The target is a bacterial CBS domain-containing protein.

Target sequence: MLKAKDLMTKDVITISPDATLADAIEILITKKISGMPVIDADKKMIGIISEKDILNFAFSGNLHNTKVKEAMTKNVTSFPPDADIDSITLAIGQHQFRRVPIVEDGKVLGIISRRDIIRVALQLGKK

Starting nanobody (VHH), numbered sequentially along the chain: DVQLQASGGGSVQAGGSLRLSCVASQNISRFVLLGWYRQVPGSQRERVALIIDTVGSYAGSVEGRFTISRDNAKNSIYLQMNNLKPEDSAVYYCRALGSGDYWGQGTQVTVSS

Predicted complex (target, then binder):
């Protein structure tokens, strides 16, 4: 059975909570990702910042003066590296997550996206 | 903990060129966003140039004149500044942003007319 650690993207793009929303937008657009973990000085994940989070501030704040920690999602659903892919797939479908972090001891080890799951399914269906 | 040391500033006449260097104490490939910013006393620090992977982004006032680059092997970030103008005079700061947010100590650029 595939585990999270077998599928996850290990080179995770992350951002400091003290960066601005403008910094976050530049990264998300250039890297072509919809969200990324927010990592504190102790290398611990404290949230996720996404395009959706930033859009919520587009009408109410200055993107250059608003910090990531002010807009990030703090209660992040994550999975350990030994989690079965079936569990992660179900959670993504039920909660409409685009990606989930793979976390051990508060540190991000990887990310699994909806696209990663679809890519693996396509490869297994190839003949 | 990461330390950034900026250098290469100095005095130059308008139309001249300078190349700023910033050396990191750790591997710069760990940082998603590398950049150069500048500040004139009494003003806010403004973005000059960013690089994410190989993609550079520039303030409109410097586009076509300045080029940001990186050398991961030397843990270095560069800013090539051509056709300098008096309004480019400032203290220039390098930045490395990722899970941490680190700034250099600054290097003074003075452009005389």
């Amino acid at each position: 059975m595939l585990k999270a650690k077998d599928l996850m993207t290990k080179d995770v793009i992350t951002i400091s909570p003290d960066a601005t929303l403008a910094d976050a937008i530049e990264i998300l657009i250039t890297k072509k990702i919809s969200g990324m973990p927010v990592i504190d000085a102790d290398k611990k994940m404290i949230g996720i910042i996404s395009e959706k989070d930033i859009l919520n501030f587009a009408f109410s704040g200055n993107l250059h003066n608003t910090k990531v920690k002010e807009a990030m999602t703090k209660n992040v659903t994550s999975f350990p590296p030994d989690a079965d892919i079936d569990s992660i797939t179900l959670a993504i479908g039920q909660h409409q997550f685009r990606r989930v972090p793979i976390v051990e001891d508060g540190k991000v080890l990887g990310i699994i996206s909806r696209r990663d799951i679809i890519r693996v399914a396509l490869q297994l269906g190839k003949k | 903990d990461v330390q950034l040391q900026a250098s290469g500033g100095g005095s130059v006449q308008a139309g001249g060129s300078l190349r700023l260097s910033c050396v990191a104490s750790q591997n710069i490939s760990r940082f998603v966003l590398l950049g150069w910013y500048r500040q004139v006393p009494g003003s806010q620090r403004e973005r000059v140039a960013l690089i994410i992977d190989t993609v550079g982004s520039y303030a409109g006032s410097v586009e076509g004149r300045f080029t940001i680059s990186r050398d991961n092997a030397k843990n270095s970030i560069y800013l090539q500044m051509n056709n300098l103008k008096p309004e480019d005079s400032a203290v220039y700061y390098c930045r490395a942003l990722g899970s941490g947010d680190y700034w250099g100590q600054g290097t003074q650029v003075t452009v005389s007319s």

All structures and effects described here are computational predictions, assessed at the binding interface, and none is measured.

The first variant tries L97K in the binder, and predicted binding drops sharply. In CDR3, L97 rests against target A19 and D23, whereas the lysine variant yields no reliable model of the complex. Although lysine could in principle pair with D23, the site seems to prefer a nonpolar side chain. The starting design remains the parent sequence.

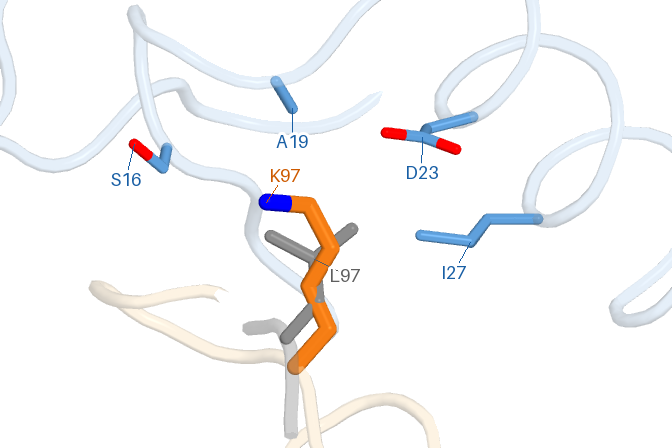
L97K beside target S16, A19, D23 and I27, with the old side chain in gray, the new one in orange and target residues in blue. These views use one predicted model apiece and draw its polar contacts as dashes; the text counts only contacts that most of the models share.

Checked in silico, D101H looks like an upgrade and joins the parent sequence. Both side chains only graze target S16, D18 and A19, while binder L33 gains packing against target D23. Removing a negative charge near D18 is a plausible reason for the benefit.

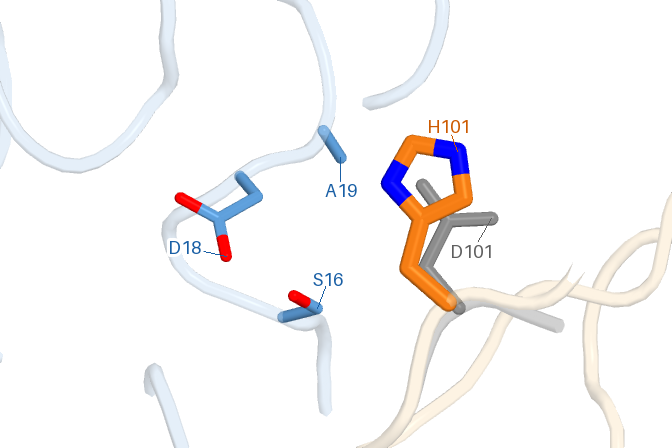
D101H with target S16, D18 and A19.

With S99D present, the binder's hold on the target is expected to stay about the same. The aspartate keeps serine's contact with target I39 and adds packing and a salt bridge with K43. The cost of stripping water from the charges may offset their attraction, and the mutation is not retained.

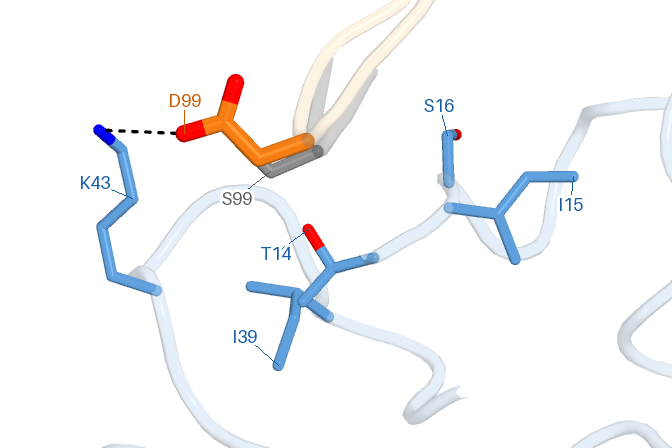
S99D with target T14, I15, S16, I39 and K43.

The modelled interaction of the L50Y+G98R variant is far weaker than that of the parent sequence. Beforehand, binder L50 lies against target E26, and the backbone of binder G98 hydrogen-bonds to that of target S16; afterwards, no dependable placement emerges. Either larger side chain might crowd the interface, but their effects cannot be separated.

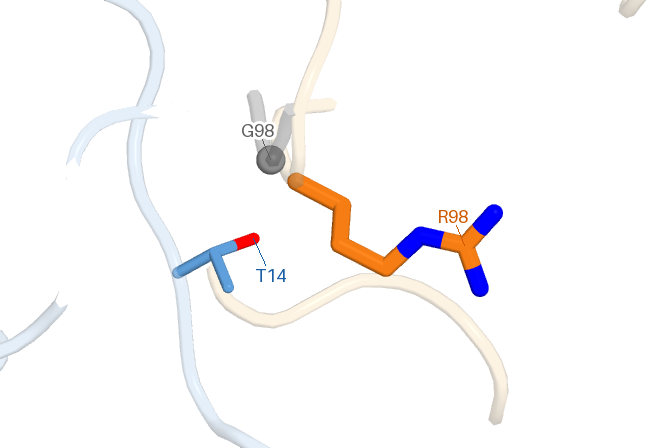
G98R with target T14.

Once L50E is introduced, the predicted interaction persists at similar strength, and the parent sequence stands. Packing against target E26 gives way to a negative charge near both D23 and E26. Binder L33 also loses target D23, while binder V32 gains target K31. These contacts do not readily explain why the like charges are tolerated.

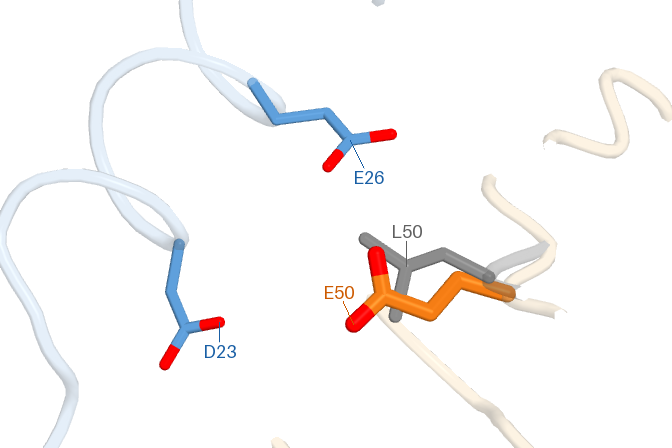
L50E with target D23 and E26.

The next variant tries V55K, and computed binding holds steady. In CDR2, valine sits against target T30, which lysine scarcely reaches. This contact therefore seems to contribute little, and V55 stays.

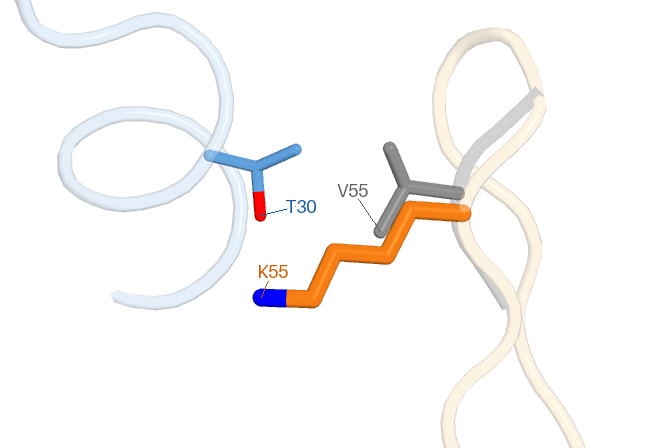
V55K with target T30.

Assessed computationally, I52N looks like a major downgrade. I52 in CDR2 nestles against E26, I27, T30 and K31 on a target helix, and with asparagine the binder cannot be placed with confidence. A small polar amide is probably a poor match for I27 and the nonpolar portions of its neighbours.

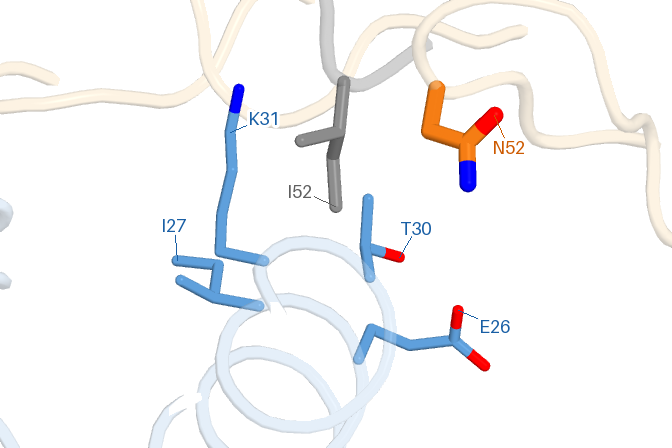
I52N with target E26, I27, T30 and K31.

Provided S57T+H101D is present, the binder's grip is predicted to loosen. Position 57 only brushes target E26 with either side chain, and position 101 keeps a faint contact with target S16 while losing D18 and A19. Restoring the acid may undo the earlier gain, although the threonine could also contribute.

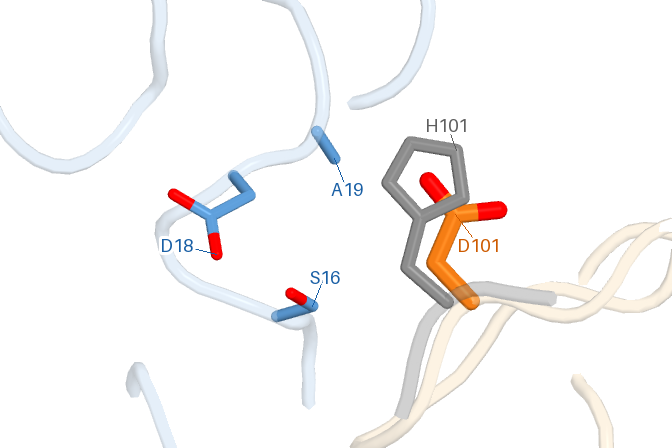
H101D with target S16, D18 and A19.

Relative to the parent sequence, the R95Q variant loses a great deal of predicted strength. R95 in CDR3 forms a salt bridge with target D23, and the glutamine variant has no trustworthy bound arrangement. Glutamine is shorter and neutral, which suggests that this ion pair anchors the binder.

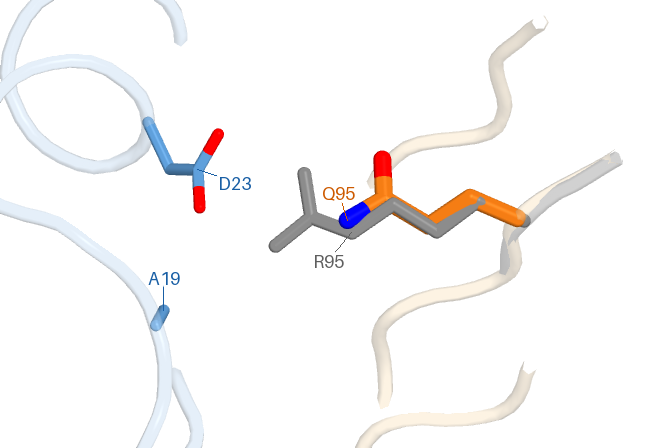
R95Q laid onto the earlier design's pose, with target A19 and D23.

Once L33Y+S99G is introduced, the modelled interaction weakens greatly. The tyrosine in CDR1 keeps leucine's packing against target D23 and I27 and adds a hydrogen bond to D23, while the glycine gives up packing on target I39 and merely skims T14, I39 and D40. Elsewhere, binder V32 gains contact with target K31, and binder R47 pairs with target E26. The added contacts evidently fail to compensate for a cost that may lie in tyrosine's bulk, glycine's flexibility or both.

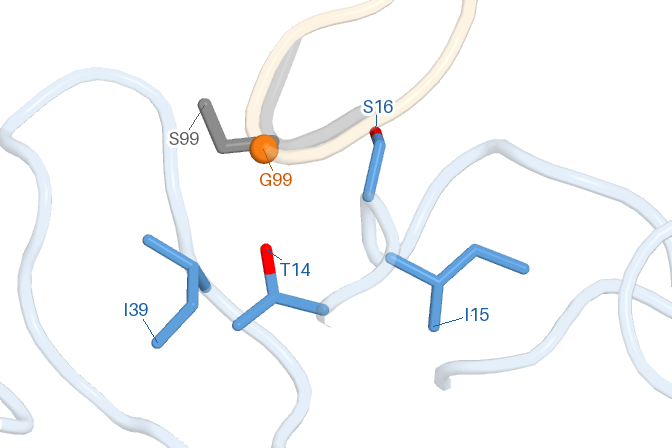
S99G with target T14, I15, S16 and I39.

Another variant tries S57R+S99D; predicted binding rises, and both mutations enter the parent sequence. Where serine hardly reaches target E26, arginine forms a salt bridge with it and a hydrogen bond to T30. Binder R47 also pairs with E26, and binder D99 adds target K43 to the I39 contact as before. Since S99D alone is neutral, the gain probably depends on the arginine, whether by itself or together with the aspartate.

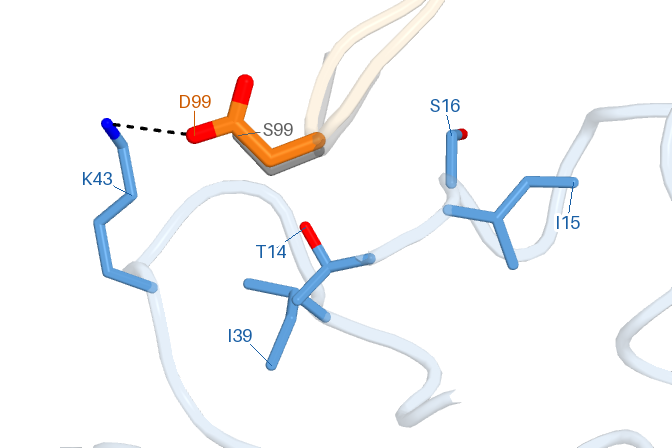
S99D with target T14, I15, S16, I39 and K43.

Checked in silico, I52Y looks like a severe downgrade. Isoleucine's fit against target E26, I27, T30 and K31 gives way to a complex that cannot be modelled reliably. The aromatic ring may be too large for this part of the helix.

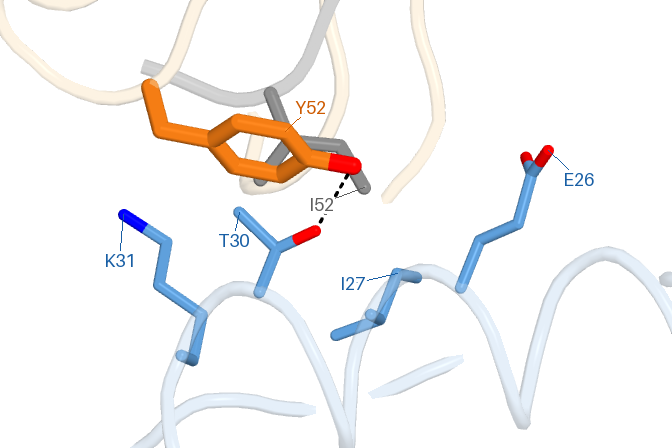
I52Y with target E26, I27, T30 and K31.

With D99Y+G100N present, the binder's hold is expected to loosen greatly. Tyrosine still lies against target I39 and K43 but cannot make the salt bridge. Position 100 trades a glancing contact with target S16 for packing against A41, and binder D53 loses its packing against target K31. The lost charge, a reshaped CDR3 or both could be responsible.

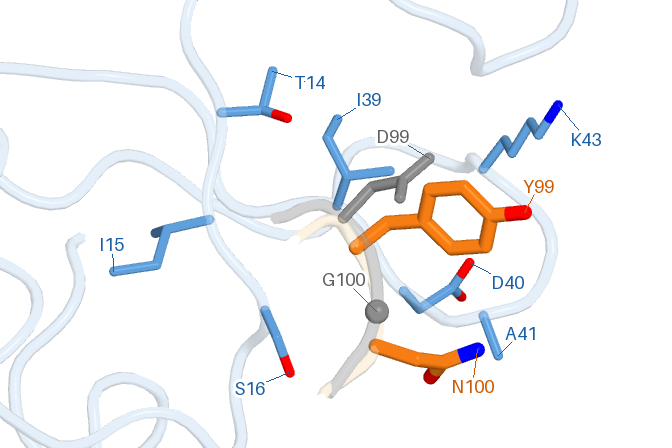
D99Y+G100N with target residues including S16, I39, A41 and K43.

The computed interaction of the L33I variant loses strength against the parent sequence. Both isomers contact target D23 and I27, but binder I52 and D53 no longer rest against target K31. Branching closer to the backbone may nudge CDR2 away from the helix.

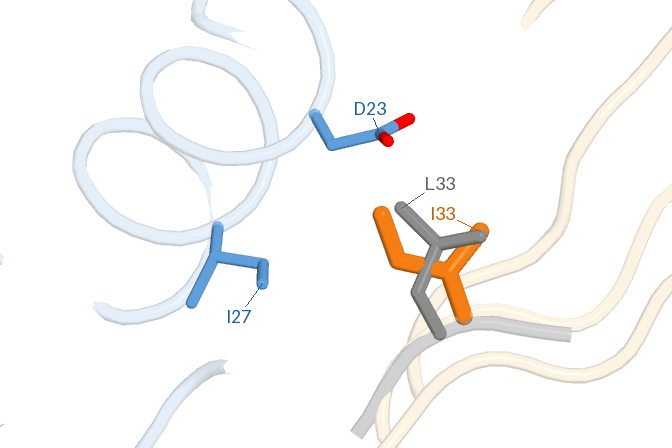
L33I with target D23 and I27.

Once I52M is introduced, the predicted interaction weakens sharply. Methionine retains target E26, I27 and T30 but loses K31. Packing also disappears between binder D53 and target K31, and between binder L33 and target D23. Taken with the asparagine and tyrosine results, this suggests that the site needs isoleucine's shape as well as its hydrophobicity.

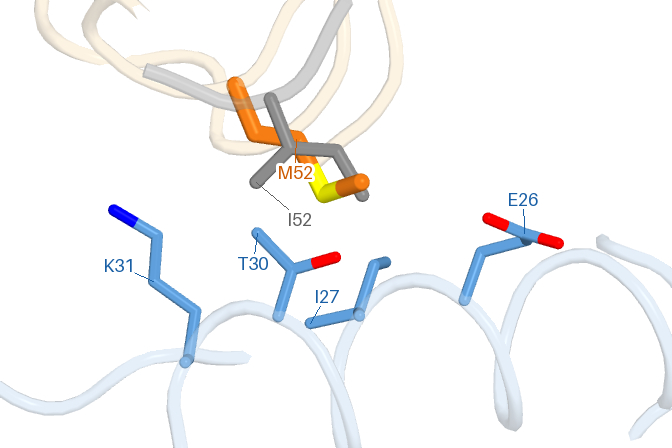
I52M with target E26, I27, T30 and K31.

A further variant tries H101N; modelled binding rises, and the mutation is carried forward. Asparagine makes the same faint contacts as histidine with target S16, D18 and A19, so the contacts do not explain the gain. Like histidine, it avoids placing an acid near D18.

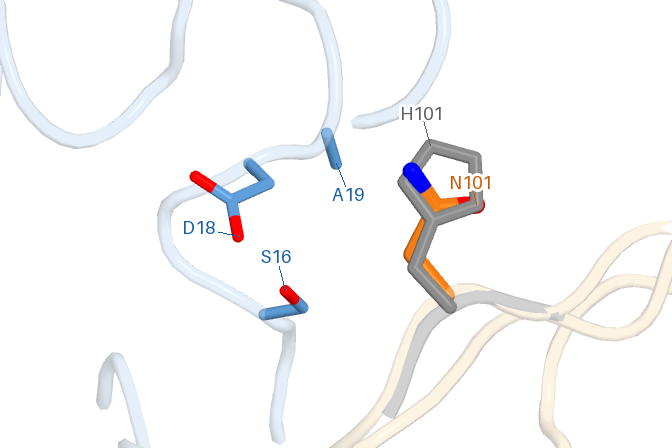
H101N with target S16, D18 and A19.

Assessed computationally, D53V looks like a steep downgrade. D53 in CDR2 lies against target K31 and forms a salt bridge with it, whereas valine leaves the binder without a convincing placement. The charge pair probably helps secure this end of the helix.

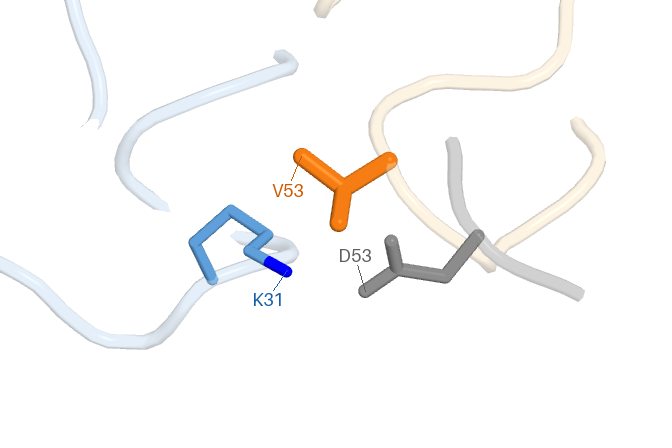
D53V laid onto the earlier design's pose, with target K31.

The best design overall carries S57R+S99D+D101N relative to the start. It is predicted to bind far better than the starting nanobody, although confidence in its modelled interface is moderate.

Final sequence: DVQLQASGGGSVQAGGSLRLSCVASQNISRFVLLGWYRQVPGSQRERVALIIDTVGRYAGSVEGRFTISRDNAKNSIYLQMNNLKPEDSAVYYCRALGDGNYWGQGTQVTVSS

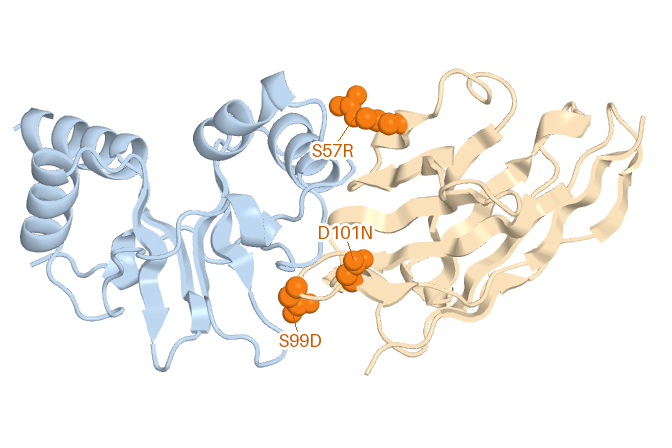
The whole final complex, with the target in pale blue, the binder in pale orange and side chains that differ from the start as orange spheres.

The predictions favor a binder that covers the target helix from D23 to K31 with closely fitting aliphatic side chains. Binder I52 appears especially demanding, since polar, aromatic and flexible nonpolar replacements all fare much worse. Leucine is preferred to isoleucine at binder position 33, against target D23 and I27, and to lysine at position 97, against target A19 and D23.

Around this packing, the models favor complementary charges: binder R95 for target D23, binder D53 for target K31, and binder R47 and R57 for target E26. Binder D99 pairs with target K43 but brings no clear benefit alone. At binder position 101, near target D18, neutral asparagine fares best and aspartate worst, while positions 50 and 55 tolerate glutamate and lysine, respectively.

The predictions argue against neutralizing binder R95 or D53 and against reshaping the aliphatic residues that meet the helix. Bulky replacements at binder positions 33, 50, 98 and 99 also warrant caution, although that evidence comes only from paired mutations.